The target is a Mut7-C RNAse domain-containing protein from Thermoprotei.

Target sequence: MYEFVVDAMLGDLAKWLRILGRSTFYKATVEDEDVVKIAASCRAVLVTRDRALYERARRMGVEAVYLGRVRLAEALKLLSKRYAIRLEVDLSDSRCPLCNGKLRFASRVEVKDRVPQRVLYSYTTFLVCETCGHVYWPGRHLRNMRAFLRELRNSS

Starting binder: QNPNESYIDEVVNNPELTVEEVFRKLMDFFGFKATPEIMRQARGMSRSELRAFFLVMDEFVDELEERLGVNVEELTEEQVQEVFERYRRRQQ

Structure prediction before any mutation:
Amino acid sequence: MYEFVVDAMLGDLAKWLRILGRSTFYKATVEDEDVVKIAASCRAVLVTRDRALYERARRMGVEAVYLGRVRLAEALKLLSKRYAIRLEVDLSDSRCPLCNGKLRFASRVEVKDRVPQRVLYSYTTFLVCETCGHVYWPGRHLRNMRAFLRELRNSS
Amino acid sequence: QNPNESYIDEVVNNPELTVEEVFRKLMDFFGFKATPEIMRQARGMSRSELRAFFLVMDEFVDELEERLGVNVEELTEEQVQEVFERYRRRQQ
Repeated sequence: MYEFVVDAMLGDLAKWLRILGRSTFYKATVEDEDVVKIAASCRAVLVTRDRALYERARRMGVEAVYLGRVRLAEALKLLSKRYAIRLEVDLSDSRCPLCNGKLRFASRVEVKDRVPQRVLYSYTTFLVCETCGHVYWPGRHLRNMRAFLRELRNSS
Repeated sequence: QNPNESYIDEVVNNPELTVEEVFRKLMDFFGFKATPEIMRQARGMSRSELRAFFLVMDEFVDELEERLGVNVEELTEEQVQEVFERYRRRQQ
């Protein structure tokens, strides 16, 4: 089930938590009442920028984190410290940023008709989401993500 | 030189390909099947102009993946049109 539930304003955070291997519920069009109910039923941590939603979750006994205007970098550091999230991308233990599905490694032969030639030309490592089928590879974006996480680990 | 830039150079400099074949091959390489409308937009471009165009496309794909936070399996026609707009602005 979900380890985290994030509010509709936190789509980028959801993608990061999923990449970092943490099962995370996010939907852009979810109602506040449903968000708290999902967090309660999964015993997940609710993460929100909405103080009213935070206080409601607290009153219902749901573990919650209020971010206010805390930016993504500080939010990741806070969650990493509080919930022991490794600030490292491990492709063997990562989740689909689009749908939270599990990723599995896939052969080049399996994906060759689903990605452009520029990808096959440059990459030999592929993952596929077991739920939505989206294909991933360790491109420039993954390198930039790893550099960003390295900076976070090195800052106090 | 990154692998995409090297491939662009390989195709652009291939004397056995016409300019039209160069454009079509590179569009396919980047994950877009060129339509007759897109082919018309590239009409009259030189090999050096095509090289510049596809370097802009390579930058665009990197930017798009960074903005979306996911790999992009294929480009839409709207996205290809945006690449043309960026290319034209750079020619001014």

Every structure and outcome here comes from a computed view of the interface, not from a laboratory measurement.

## Candidate 1

Predicted affinity after F29D+N71V+V72I stands far below that of the running best, the starting binder, and the model cannot place the variant reliably. Binder F29, in helix 2, normally rests against target Q117, R118 and Y121. Loop residue N71 hydrogen-bonds to the target strand at H134 and W137, and the V72 backbone bonds to target R118. Any of the edits could be responsible.

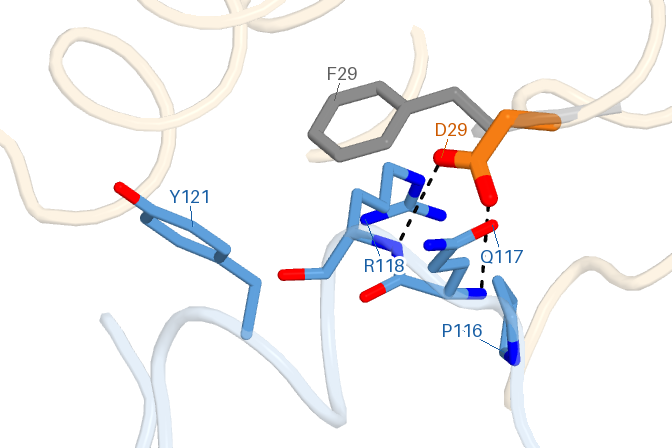
F29D beside target Q117, R118 and Y121, with the old side chain gray, the new one orange and target residues blue. These views use one predicted model apiece and draw its polar contacts as dashes; the description keeps to bonds found in a majority of the models.

## Candidate 2

The V19A+E66D+N71F variant's predicted affinity drops sharply, leaving no dependable pose. Binder V19 has no regular target contact, but E66, in helix 4, hydrogen-bonds to target H141 and N144. Aspartate may be too short to reach them, and phenylalanine lacks the amide with which N71 bonds to the W137 backbone.

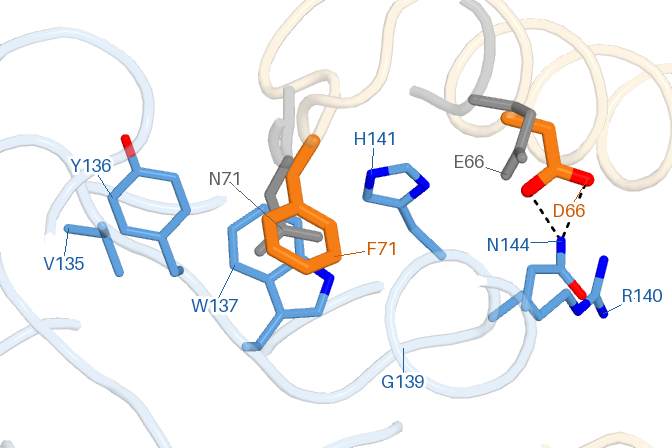
N71F and E66D near target Y136, W137, H141 and N144.

## Candidate 3

After D28H+E66Q+N71V, the binder is expected to bind much more loosely, and its placement is uncertain. Binder D28 only grazes target Q117, while glutamine at 66 keeps glutamate's length without its charge. Every candidate so far replaces N71, which suggests that its amide matters, though none tests it alone.

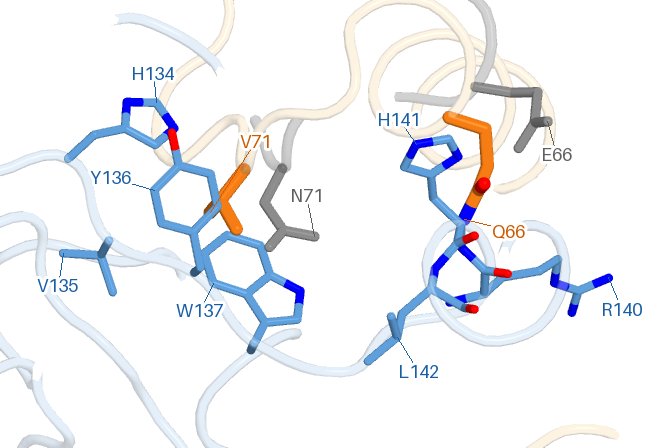
N71V and E66Q laid onto the earlier design's pose, near target Y136, W137 and H141.

## Candidate 4

Modelled affinity after G31L falls below that of the running best. This binder loop position only brushes target P116 as either glycine or leucine, so the added bulk finds little to cover. Elsewhere, binder E73 gains contact with target W137, but E65 loses its salt bridge to target R118. The loop may need glycine's flexibility.

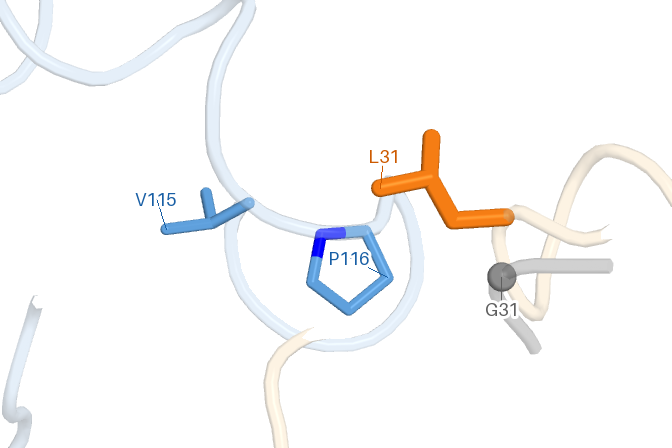
G31L beside target V115 and P116.

## Candidate 5

The G69L variant's predicted affinity increases. In the loop after helix 4, binder G69 hardly reaches target P97 and H141, whereas leucine settles against target K15, W16 and M145. It probably fills a vacant hydrophobic patch formed by the tryptophan, the methionine and the lysine's carbon chain. Binder D58 also gains a salt bridge to target R140, and E65 meets target H141. G69L is carried forward.

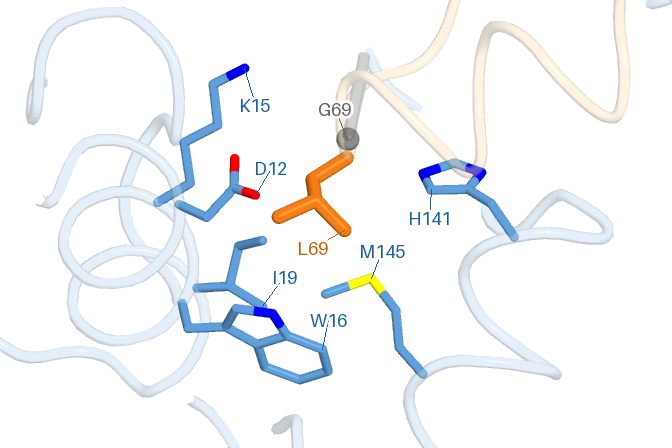
G69L among target K15, W16, I19 and M145.

## Candidate 6

After E73M, the binder likely binds about as before. Binder E73, in the same loop, lies along target H134 and V135 and hydrogen-bonds to the V135 backbone. Methionine gives up that bond, keeps the packing and adds target W137, apparently an even trade. The edit is not kept.

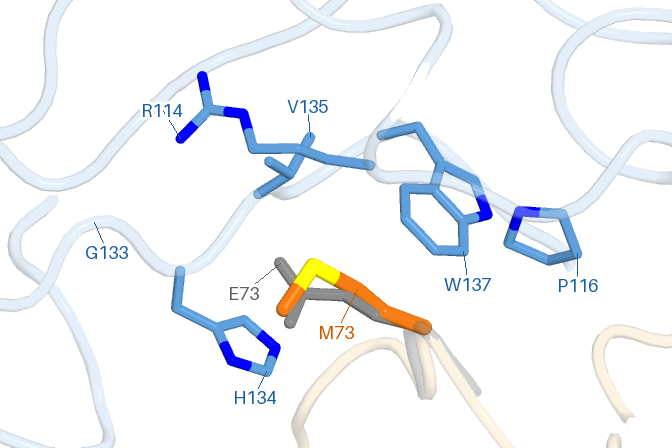
E73M near target H134, V135 and W137.

## Candidate 7

Computed affinity after D28A+V61I+E65P stands far below that of the running best, with no trustworthy pose. Binder D28 and V61 are peripheral, but E65 pairs with target R118 and leans on H141. Proline removes the charge and could kink helix 4, making it a plausible but unconfirmed cause.

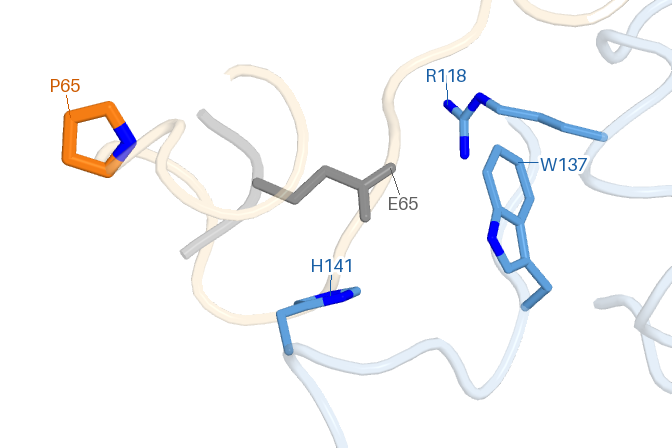
E65P laid onto the earlier design's pose, near target R118, W137 and H141.

## Candidate 8

The N4V+I38V+L69G variant's predicted affinity decreases steeply. Binder position 4 stays marginal and position 38 has no consistent target contact. Restoring glycine at 69 uncovers target K15, W16 and M145, and binder E65 leaves target H141. A new backbone bond from binder F29 to target Q117 does not compensate. Losing the leucine is the likeliest cause, although the other edits may contribute.

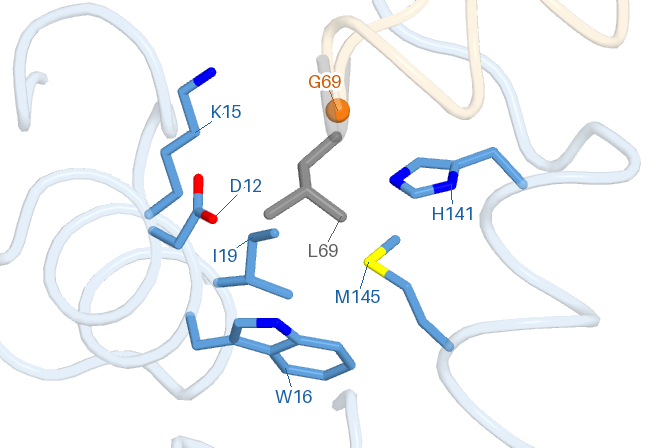
L69G among target K15, W16, I19 and M145.

## Candidate 9

After F29D alone, the binder likely binds far more loosely. The ring's packing against target Q117, R118 and Y121 disappears, leaving a backbone hydrogen bond to R118. Binder Y7 picks up target R118, but the binder's P3, E65 and N71 lose their links to target Y121, R118 and H141, respectively. In this setting, aspartate seems unable to replace the aromatic surface.

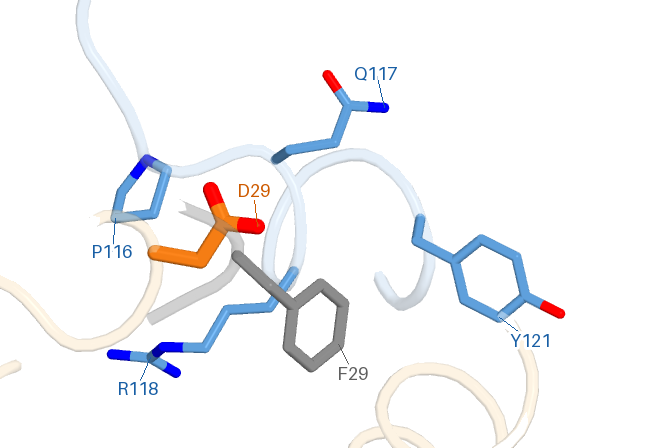
F29D beside target Q117, R118 and Y121.

## Candidate 10

Predicted affinity after V61G+E65I+L69V lies far below that of the running best, and no reliable pose emerges. Glycine may destabilize binder helix 4, isoleucine cannot form E65's salt bridge to target R118, and valine may fall short of target W16 and M145. These effects cannot be separated.

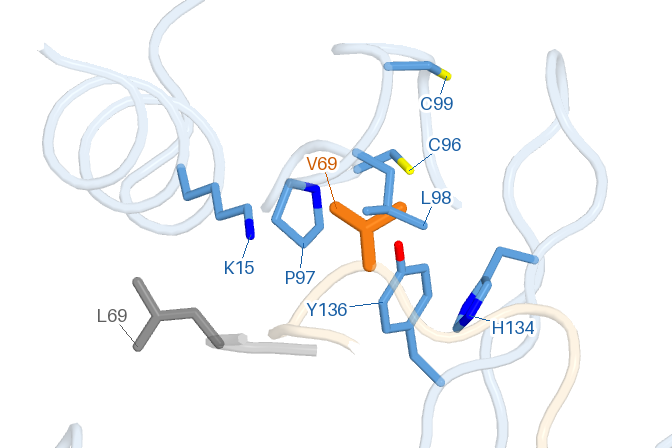
L69V laid onto the earlier design's pose, with target K15, P97, L98 and Y136.

## Candidate 11

The L69F variant's modelled affinity decreases greatly, and the model no longer docks it with confidence. Phenylalanine is hydrophobic like leucine, so shape is the probable issue: a broad, rigid ring may not fit against target K15, W16 and M145.

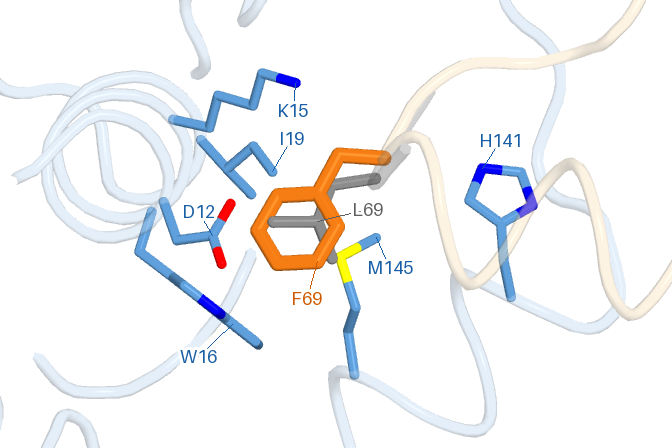
L69F among target K15, W16, I19 and M145.

## Candidate 12

After F29A, the binder is predicted to bind much more loosely. Alanine keeps backbone bonding to target R118 but loses the packing against Q117, R118 and Y121, and binder E65 and V72 also let go of R118. In helix 1, P3 moves from target Y121 to S122, Y7 meets R118 and E10 bonds to Y121, without making up the loss. Since neutral alanine also suffers, the lost ring probably explains candidate 9 better than the added charge does.

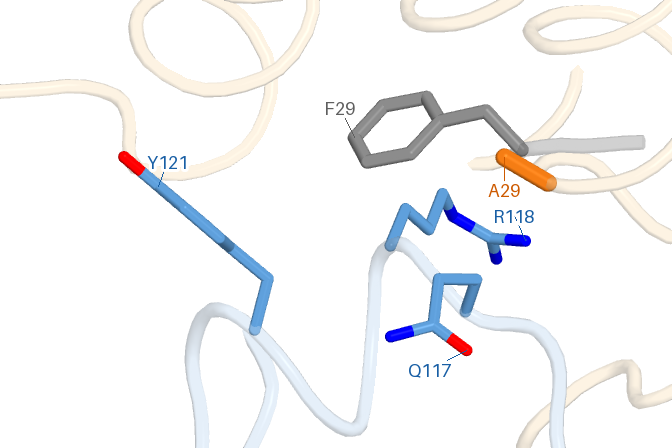
F29A beside target Q117, R118 and Y121.

## Candidate 13

Predicted affinity after N4H+F29D+E73M stands above that of the running best. Binder N4 was marginal, but histidine rests against target Y123 and hydrogen-bonds to it. D29 lacks the old contact with target Y121, yet touches Q117 and R118, bonds to the Q117 backbone and keeps a backbone bond to R118. M73 trades target H134 and V135 for the nonpolar V115, P116 and W137.

Binder helix 1 also shifts its contacts: P3 moves from target Y121 to S122, S6 meets Y121 and Y7 reaches Q117. The salt bridges from binder D58 and E65 are lost. Alone, F29D was strongly unfavorable and E73M neutral, so the edits appear to depend on one another, perhaps with helix 1 covering surface that the ring vacates. N4H is untested alone. All three are carried forward.

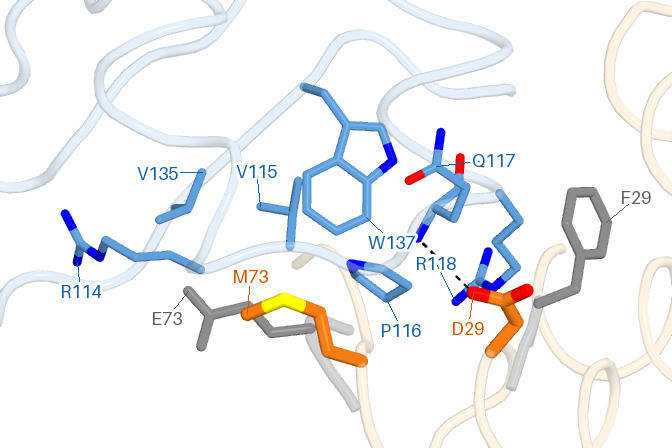
E73M and F29D near target V115, P116, Q117, R118 and W137.

## Candidate 14

The Y7D variant's predicted affinity falls sharply. Binder Y7 covers target Q117, R118 and Y121, much as F29 once did, while aspartate merely skims S122. Binder H4 also loses target Y123, and P3 loses S122. New links from binder H4 and D58 to target R140, and from N71 to H141, fall short. The tyrosine ring probably anchors helix 1.

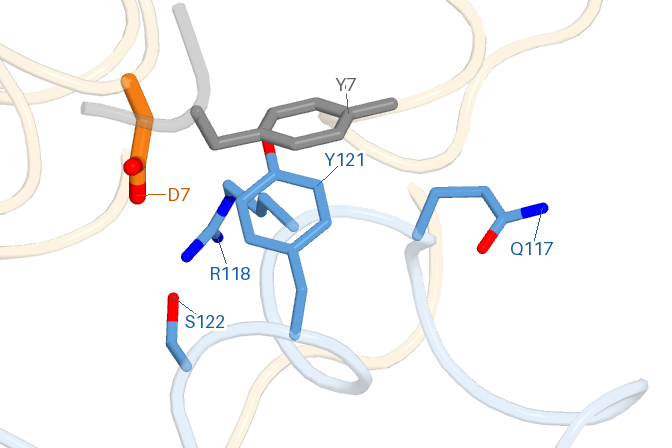
Y7D near target Q117, R118, Y121 and S122.

## Candidate 15

After L69M, the binder likely binds much as before. In the running best, L69 touches target K15, W16, I19 and M145, and methionine keeps all but M145. A flexible chain of similar size seems to suit this patch. Leucine is retained.

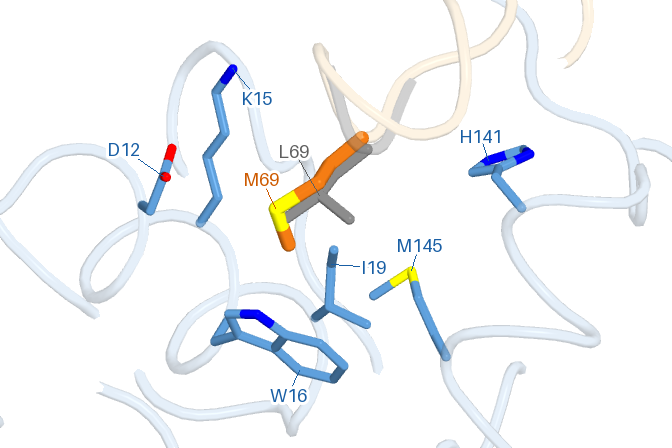
L69M among target K15, W16, I19 and M145.

## Candidate 16

Computed affinity after E10D+E63P+L68R stands far below that of the running best. Binder D10 still hydrogen-bonds to target Y121, R68 keeps the backbone bond to target K15, and position 63 loses only a faint touch on R140. The main losses lie elsewhere: binder E66's salt bridge to target R140, and N71's backbone bond to H134 and packing against Y136. Proline may distort helix 4, or arginine may be repelled by K15, but neither is tested alone.

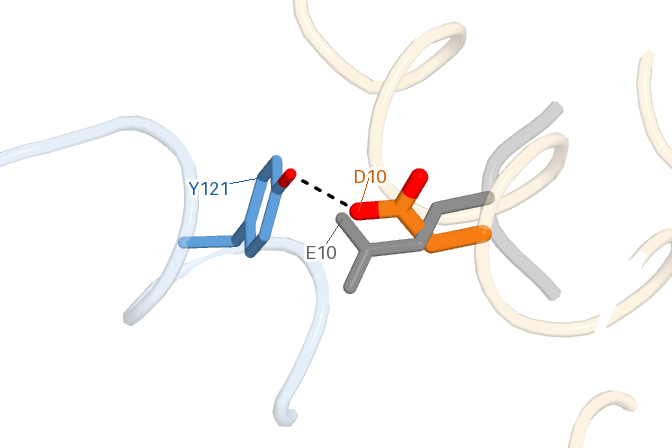
E10D beside target Y121.

## Final design

The best design is candidate 13, which carries N4H+F29D+G69L+E73M. It is predicted to bind far more tightly than the starting binder, with a confidently modelled interface.

Final binder: QNPHESYIDEVVNNPELTVEEVFRKLMDDFGFKATPEIMRQARGMSRSELRAFFLVMDEFVDELEERLLVNVMELTEEQVQEVFERYRRRQQ

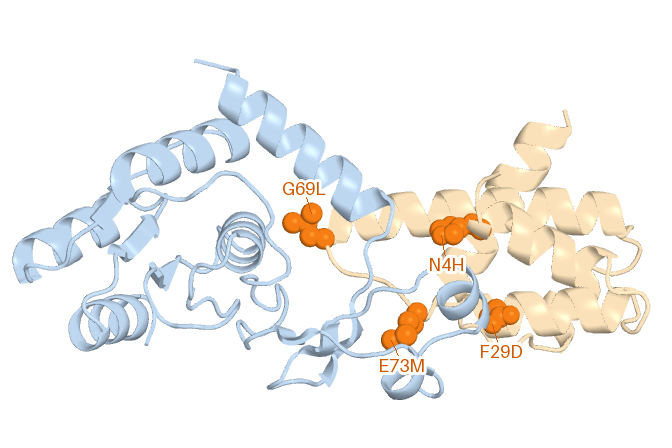
The whole final complex, with the target pale blue, the binder pale orange and side chains that differ from the start as orange spheres.

## What the predictions favor

The predictions favor a medium-sized aliphatic side chain at binder position 69, leucine or methionine, against target K15, W16 and I19. They also favor an aromatic ring over target Q117, R118 and Y121, supplied by binder Y7 in the final design. Position 29 depends on context: phenylalanine is preferred to aspartate or alanine as single edits, and aspartate is favored only alongside H4, on target Y123, and M73, on target V115, P116 and W137.

Other features persist without being tested singly. Binder V70 provides nonpolar contact with target P97, L98 and Y136, and N71 hydrogen-bonds along the target strand. On helix 4, acidic E59, D62 and E66 pair with target R140, while E65 and E66 lie against H141.

The predictions argue against glycine or phenylalanine at binder position 69, leucine at 31 and aspartate at 7. Replacing N71 or putting proline in helix 4 also looks risky, although that evidence comes only from combined edits.